# Antibody Fv substitutions against an AraC/XylS-type helix-turn-helix protein

Target, an HTH araC/xylS-type domain-containing protein from the Bacteroidota/Chlorobiota group: MIALTGVSASRFVRNYRLEHAHQLLQNKVGTVSEIAYRVGYSSPAYFTKCFTEDYGISPSQVKKEV

Starting antibody Fv: VH: QVQLQQPGTELVNPGASLKMSCKTSGYTFTDYAMHWVKQTPGQGLEWIGAIIPRIGRISYSQKFKGKATLTTDTSSSTAYMQLSSLTSEDSAVYYCARNYFGSLGYWGQGTSVTVSS VL: QIVLTQSPSSLAVSVGEKVTLSCKSSQSLLDEDLGKSYLAWYQQKSGRSPKLLLHWASTRQSGVPDRFTGSGSGTDFTLTISSVKAEDLAVYYCQQGSSTPITFGGGTKLEIK

Computed backbone of the complex, before any changes:
Amino acid sequence: MIALTGVSASRFVRNYRLEHAHQLLQNKVGTVSEIAYRVGYSSPAYFTKCFTEDYGISPSQVKKEV
Amino acid sequence: QVQLQQPGTELVNPGASLKMSCKTSGYTFTDYAMHWVKQTPGQGLEWIGAIIPRIGRISYSQKFKGKATLTTDTSSSTAYMQLSSLTSEDSAVYYCARNYFGSLGYWGQGTSVTVSS
Amino acid sequence: QIVLTQSPSSLAVSVGEKVTLSCKSSQSLLDEDLGKSYLAWYQQKSGRSPKLLLHWASTRQSGVPDRFTGSGSGTDFTLTISSVKAEDLAVYYCQQGSSTPITFGGGTKLEIK
């Protein structure tokens, strides 16, 4: 996986989940916790950590801005 | 490791536009947001905006809407900021900084912009 | 937008003294799901770019000496330098990452007597 794309399998899944979560947050389709579970995280805290690490803005802030 | 390279100085005329670069290395460019910050003696540090290359999200501080335009070139791992209609109030140091959990973990050395009369 | 108020605006201390810098936020920076406050501290030496010291109020960036500690949650935050060295001469800024626009405090200038 890494040699073909330069992205590890775990990083690929993380990118996919966070992109999907971002769309759901923008469309206000649930709470932060509900969206975290929906995209495959078992912990809203860990979801928020990962989202903020990559995107620099919290999931709750994304919901508020739209 | 993580490096953000910016041009050191730019001397420009009032009314012109300036596009400055932030060349990155040492990480996967599309994985993290890139922030831009203005620094002046009188107003300190001001956040201009941020761009998330992977999803194309761009956010601007209201003060800088219409003044600053953020873009990226993913093939060269480079972020850009264009400042339009330059005035003396735009004279400042401008930083790019890579996101780190909503803080600014890695900074370029800054581009010092002087808008001459 | 969230206003950060730093105090004092400047101070002068001798090498070896303990320094405490304050940053107060107009709104809570706590993320209750994460259990962390979105507050960062930066050191900026003359002619240099800012350097991240701490994020999440108290989490030290790699390579930052342990004499720098952060504390506080919500709205009131403190950066402590336990024994100041001459190399700590700088301006110190706090920054919130809780909401856009991201904002900075006005800074505290630390001088050596």

The site was largely helical and centred on target Lys49 to Ser58, where a helix ended in a loop. The heavy chain also reached target Arg11, Asn15, Glu19 and His22, and both chains met target Glu65. Numbering is sequential along each chain and follows no antibody scheme. All structures and outcomes were computed, not measured, and real binding may differ.

## 1. Heavy-chain p.Gly102Phe

Heavy-chain Gly102, in CDR-H3, grazed target Thr52 and Gly56. The predicted binding change for p.Gly102Phe was a large decrease from the starting design. No reliable complex emerged, perhaps because an aromatic ring could not fit so close to the target.

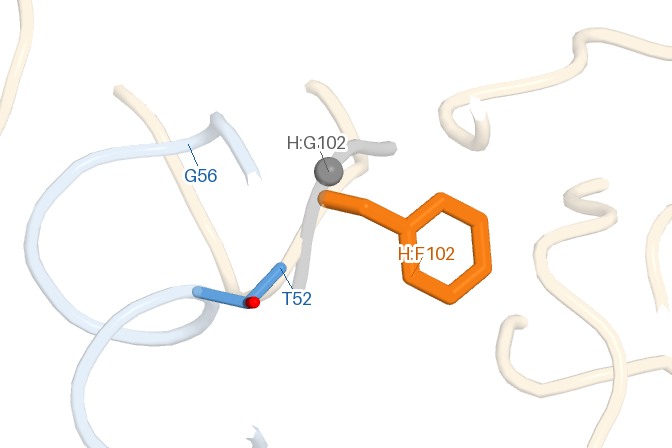
Heavy-chain p.Gly102Phe, with the old residue in gray, the new in orange, and target Thr52 and Gly56 in blue. These views use one predicted model apiece and draw its polar contacts as dashes; some don't hold up in repeat predictions, and the text doesn't count them.

## 2. Heavy-chain p.Arg54Leu

Heavy-chain Arg54, in CDR-H2, lay against target Asn15 and Glu19. In the p.Arg54Leu variant, predicted recognition of the target was far poorer. The antibody's placement became uncertain; this polar, acidic patch probably suited a long, positive side chain better than a hydrophobic one.

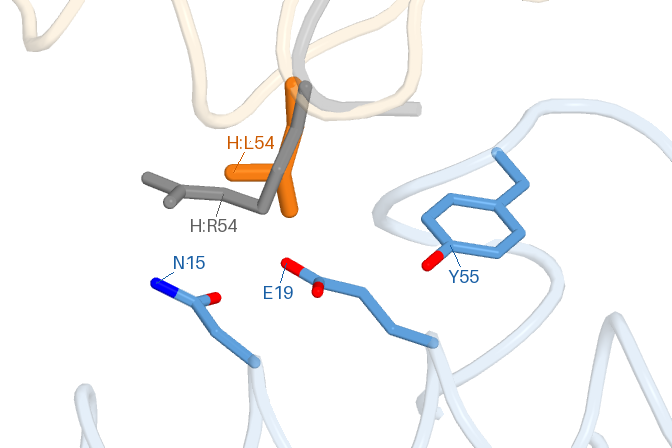
Heavy-chain p.Arg54Leu, overlaid on the earlier pose, with target Asn15, Glu19 and Tyr55.

## 3. Heavy-chain p.Asp31Asn and light-chain p.Leu34Glu

Heavy-chain Asp31 (CDR-H1) formed a salt bridge with target Arg11, and light-chain Leu34 (CDR-L1) rested on target Lys49. With both substitutions introduced, modelled affinity fell sharply. No dependable binding mode remained. Neutralizing the aspartate or losing leucine's hydrophobic packing could each have been responsible.

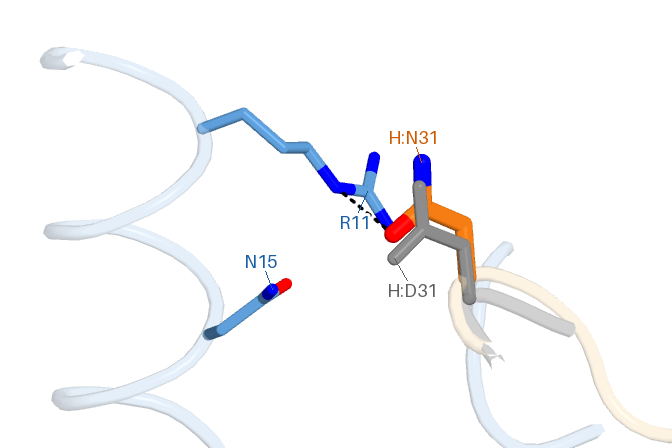
Heavy-chain p.Asp31Asn with target Arg11 and Asn15.

## 4. Heavy-chain p.Asp31Trp and light-chain p.Tyr38Ile

Heavy-chain Asp31 paired with target Arg11, while light-chain Tyr38 (CDR-L1) leaned on target Thr52 and Ser58. The predicted change in binding for the pair was a large decrease. Trp31 lay against target Val7 and Arg11 without a salt bridge, and Ile38 made no lasting contact. The added packing apparently could not offset those losses.

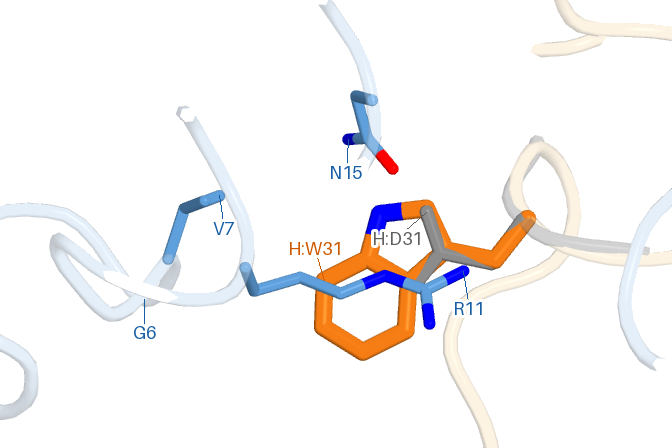
Heavy-chain p.Asp31Trp with target Gly6, Val7, Arg11 and Asn15.

## 5. Heavy-chain p.Asn99Phe and light-chain p.Ser98Gly

Heavy-chain Asn99 (CDR-H3) hydrogen-bonded to the backbone of target Thr52 and Glu53 and sat against target Gly56. Light-chain Ser98 (CDR-L3) brushed target Ser58 and Gln61. In this variant, predicted recognition was much poorer, and the complex was ill-defined. Phenylalanine's inability to make those hydrogen bonds was a plausible cause, though the glycine may have contributed.

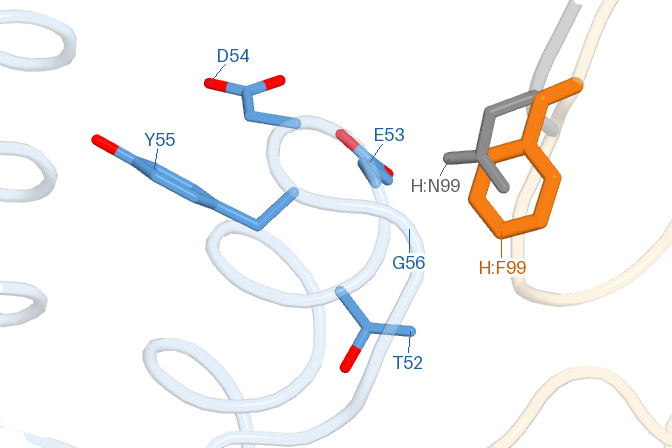
Heavy-chain p.Asn99Phe with target Thr52 through Gly56.

## 6. Heavy-chain p.Asn99Ile

Heavy-chain Asn99, bonded to the target backbone at Thr52 and Glu53, was here changed alone. With p.Asn99Ile introduced, computed affinity fell steeply, leaving no trustworthy contacts. The amide probably satisfied exposed carbonyls at the end of the target helix, which isoleucine, although similar in size, could not do.

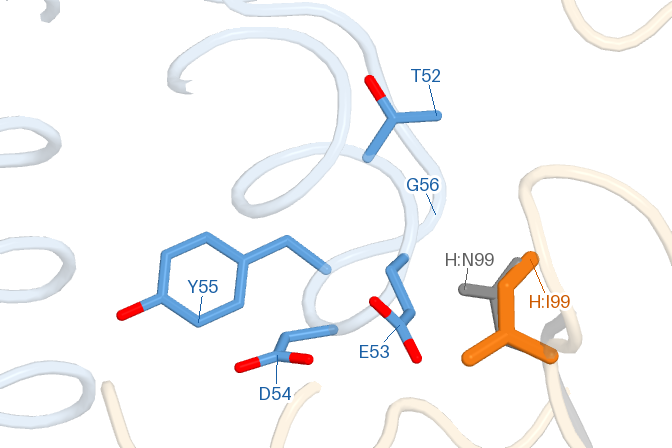
Heavy-chain p.Asn99Ile, overlaid on the earlier pose, with target Thr52 through Gly56.

## 7. Heavy-chain p.Ala33Gly and light-chain p.Asp31Ile

Heavy-chain Ala33 (CDR-H1) shared a backbone-to-backbone hydrogen bond with target Asp54 and nestled against target Tyr55. Light-chain Asp31 (CDR-L1) skimmed target Thr48 and Ser58. The predicted effect on binding was a large decrease, with no settled orientation. Glycine may have loosened the bonded backbone, or removing the light-chain charge may have disturbed CDR-L1.

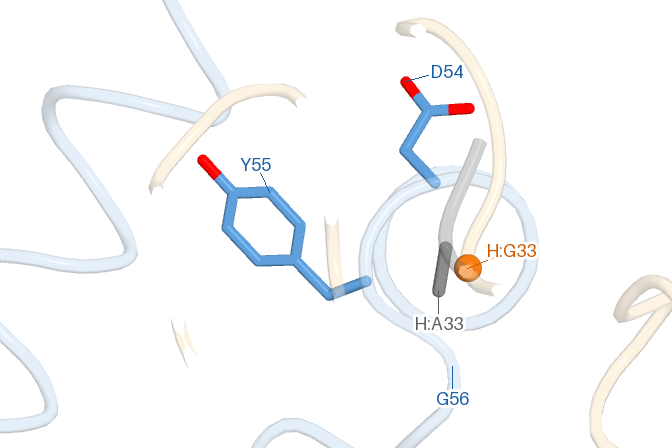
Heavy-chain p.Ala33Gly with target Asp54, Tyr55 and Gly56.

## 8. Heavy-chain p.His35Trp and p.Phe101Val

Heavy-chain His35 (CDR-H1) just reached target Gly56, and Phe101 (CDR-H3) lay across target Lys49 and Glu53. In the double variant, modelled recognition was far poorer. The antibody could not be placed reliably. Tryptophan may have crowded the interface, while valine offered less surface to those long target side chains.

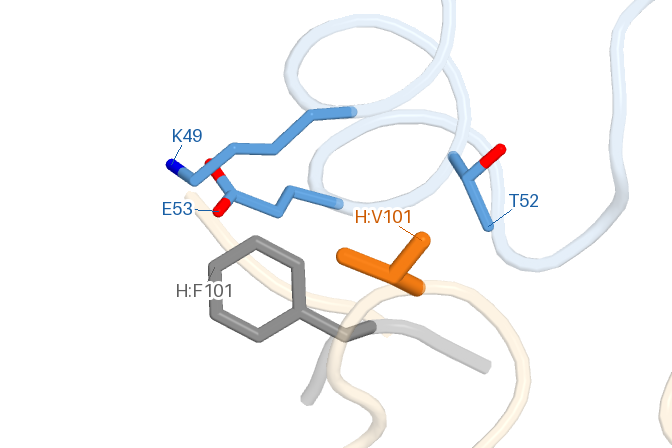
Heavy-chain p.Phe101Val with target Lys49, Thr52 and Glu53.

## 9. Heavy-chain p.Tyr100His

Heavy-chain Tyr100, in CDR-H3, had no consistent contact with the target. With p.Tyr100His introduced, predicted affinity rose, and this design replaced the start as the running best. His100 made no stable contact either, and light-chain Tyr38 lost its packing against target Thr52. The contacts did not explain the gain; an effect on loop shape was one possibility.

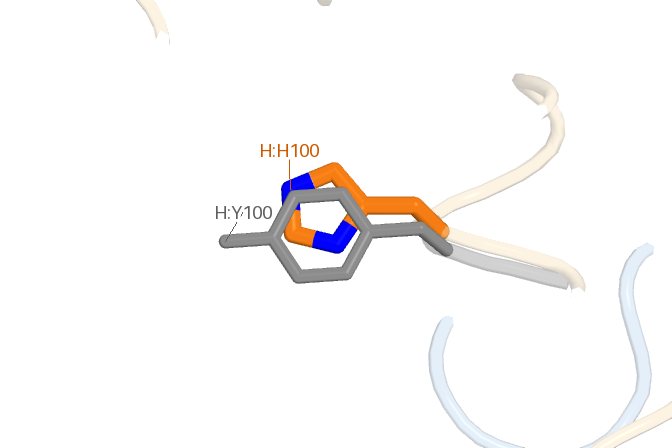
Heavy-chain p.Tyr100His, with no target residue near enough to draw.

## 10. Heavy-chain p.Gly102Ala

In the running best, now carrying heavy-chain His100, Gly102 lightly touched target Thr52 and Gly56. The computed binding change for p.Gly102Ala was a large decrease. Alanine kept those faint contacts, but heavy-chain Ala33 lost its packing against target Tyr55, and light-chain Thr100 lost a hydrogen bond to target Gln61. In this background, the added methyl may have shifted the antibody's seating.

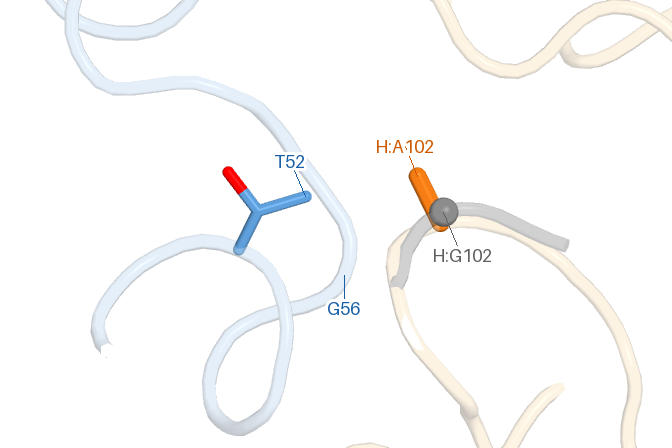
Heavy-chain p.Gly102Ala with target Thr52 and Gly56.

## 11. Heavy-chain p.Asp31Ser

Heavy-chain Asp31, the salt-bridge partner of target Arg11, was substituted on its own. In the p.Asp31Ser variant, predicted recognition was much poorer, and no credible complex formed. Since serine remained small and polar, the missing negative charge was the likely cause.

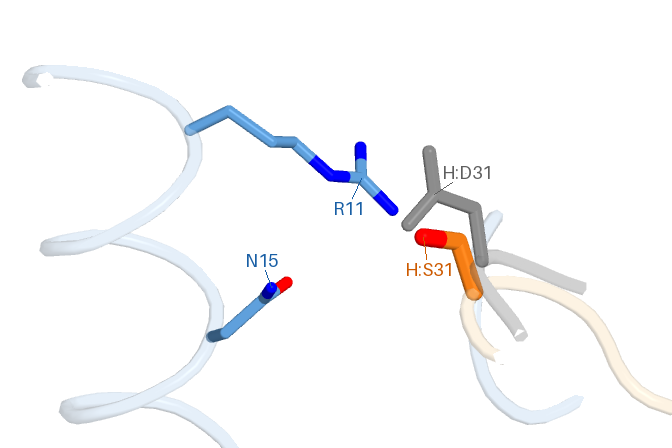
Heavy-chain p.Asp31Ser with target Arg11 and Asn15.

## 12. Heavy-chain p.Gly102Ala and light-chain p.Lys36Glu

Heavy-chain Gly102 grazed target Thr52 and Gly56, whereas light-chain Lys36 (CDR-L1) had no persistent target contact. With both substitutions introduced, modelled affinity rose, and both joined heavy-chain His100 in the running best. Ala102 grazed the same residues, Glu36 made no regular contact, and light-chain Tyr38 regained its packing against target Thr52.

Only p.Lys36Glu separated this design from design 10, so it made the difference in the presence of Ala102, though it was never tried alone. The charge reversal may have repositioned CDR-L1 or suited its approach to target Lys49.

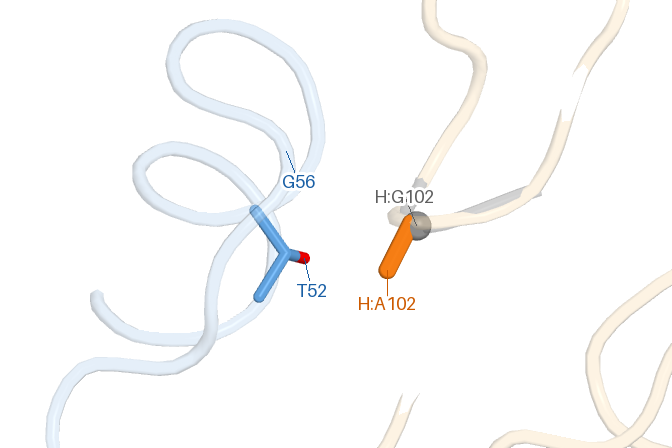
Heavy-chain p.Gly102Ala beside target Thr52 and Gly56.

## 13. Light-chain p.Asp33His

In the running best, light-chain Asp33 (CDR-L1) rested on target Val32 and hydrogen-bonded to target Ser33. Essentially no binding change was predicted for p.Asp33His, and it was not kept. Histidine lost the hydrogen bond but lay against target Val32 and Pro44, apparently an even trade.

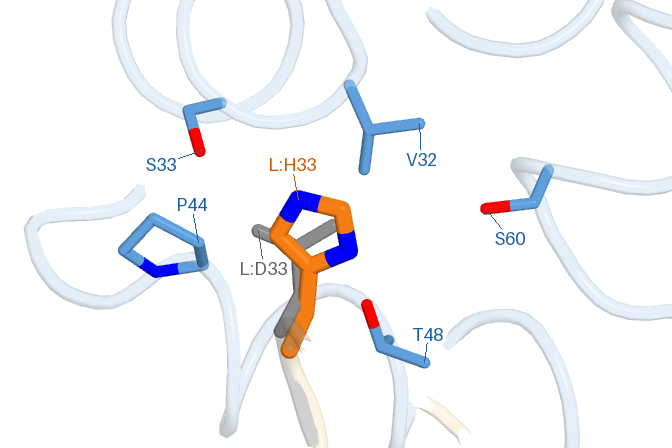
Light-chain p.Asp33His with target Val32, Ser33 and Pro44.

## 14. Heavy-chain p.Ala33Arg

Heavy-chain Ala33 bonded to the backbone of target Asp54 and abutted target Tyr55. In the p.Ala33Arg variant, computed recognition was far poorer, and the docking was uncertain. Arginine was probably too bulky for a spot where the two backbones met.

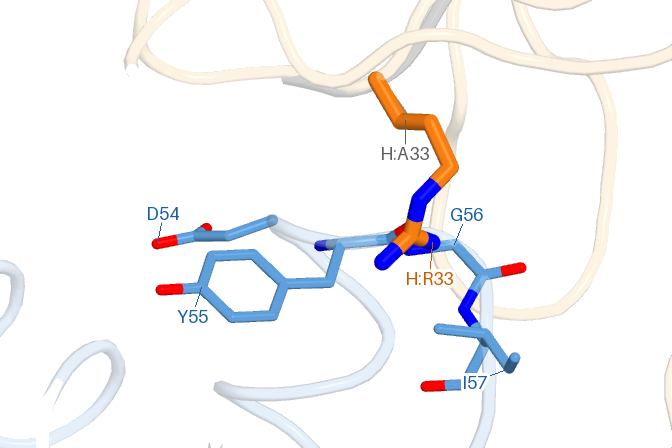
Heavy-chain p.Ala33Arg, overlaid on the earlier pose, with target Asp54 through Ile57.

## 15. Heavy-chain p.Asp31Leu and p.Arg57Tyr

Heavy-chain Asp31 paired with target Arg11. Heavy-chain Arg57 (CDR-H2) lay against and hydrogen-bonded to target His22, and formed a salt bridge with target Glu65. With both replaced, predicted affinity fell sharply, and no convincing arrangement remained. Removing two charge pairs was the likely cause, though their shares could not be separated.

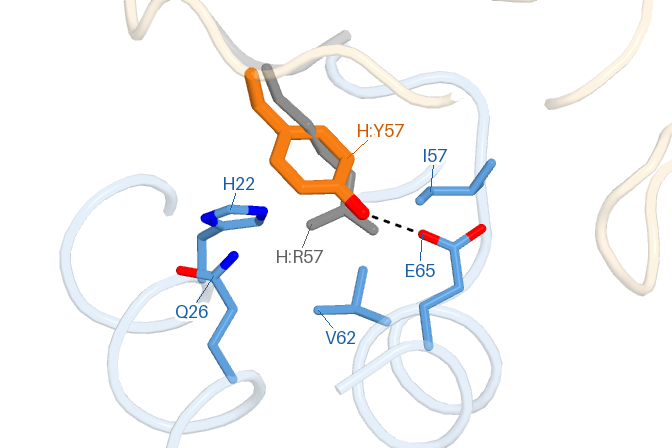
Heavy-chain p.Arg57Tyr with target His22, Gln26 and Glu65.

## 16. Heavy-chain p.Ala33Met and p.Ala102Pro

Heavy-chain Ala33 met target Asp54 and Tyr55, while heavy-chain Ala102 brushed target Thr52 and Gly56. The expected binding change for the pair was a large decrease. The new contacts could not be established. Methionine may have overfilled a tight space, or proline may have distorted CDR-H3.

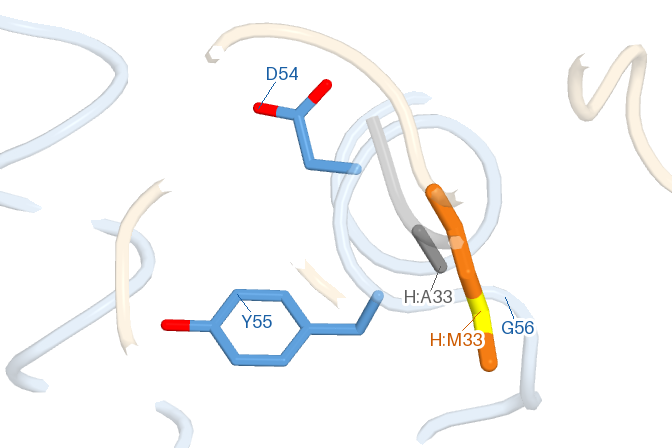
Heavy-chain p.Ala33Met with target Asp54, Tyr55 and Gly56.

## 17. Light-chain p.Ser98Asp

Light-chain Ser98 made only glancing contact with target Ser58 and Gln61. In the p.Ser98Asp variant, predicted recognition was poorer. Aspartate touched the same residues just as lightly, so the contacts gave no explanation; partly burying an unpaired charge was a possible cost.

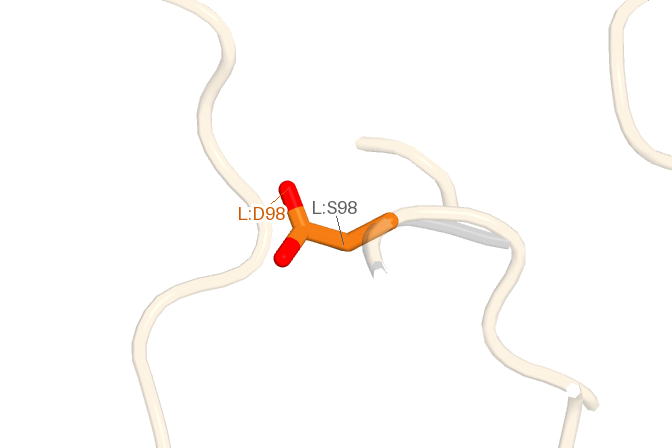
Light-chain p.Ser98Asp, with no target residue close enough to show.

## The overall best design

Design 12 was the overall best: VH: QVQLQQPGTELVNPGASLKMSCKTSGYTFTDYAMHWVKQTPGQGLEWIGAIIPRIGRISYSQKFKGKATLTTDTSSSTAYMQLSSLTSEDSAVYYCARNHFASLGYWGQGTSVTVSS VL: QIVLTQSPSSLAVSVGEKVTLSCKSSQSLLDEDLGESYLAWYQQKSGRSPKLLLHWASTRQSGVPDRFTGSGSGTDFTLTISSVKAEDLAVYYCQQGSSTPITFGGGTKLEIK

It carried heavy-chain p.Tyr100His and p.Gly102Ala with light-chain p.Lys36Glu. Its interface was confidently modelled, and its predicted binding was far better than that of the start.

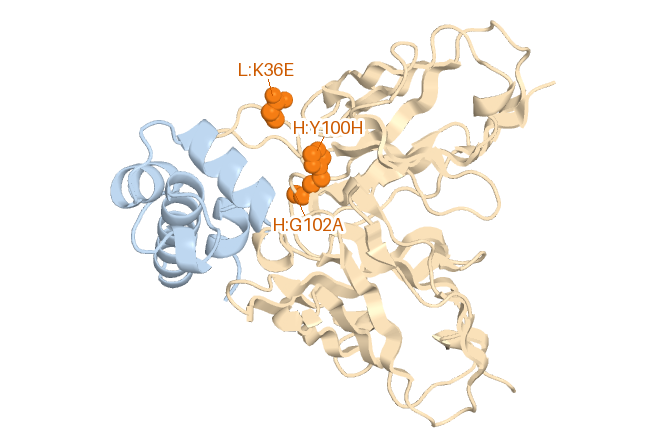
The final complex, with the target in pale blue, the antibody in pale orange, and side chains changed from the start as orange spheres.

## What the predictions favored

Single substitutions pointed to four heavy-chain positions as carrying the interface. The predictions favored an acidic Asp31 opposite target Arg11, a small Ala33 against target Asp54 and Tyr55, a long, basic Arg54 by target Asn15 and Glu19, and a hydrogen-bonding Asn99 at the backbone of target Thr52 and Glu53. Heavy-chain Arg57 and Phe101 and light-chain Leu34 and Tyr38 supplied further charge pairing or packing and seemed worth keeping, but were only changed alongside other residues.

The predicted gains came from positions with little direct contact: heavy-chain His100, and light-chain Glu36 together with heavy-chain Ala102. Light-chain position 33 accepted either aspartate or histidine. The predictions disfavored removing the interface's salt bridges, hydrophobic replacements at heavy-chain 54 or 99, bulk at heavy-chain 33 or 102, aspartate at light-chain 98, and heavy-chain Ala102 without light-chain Glu36.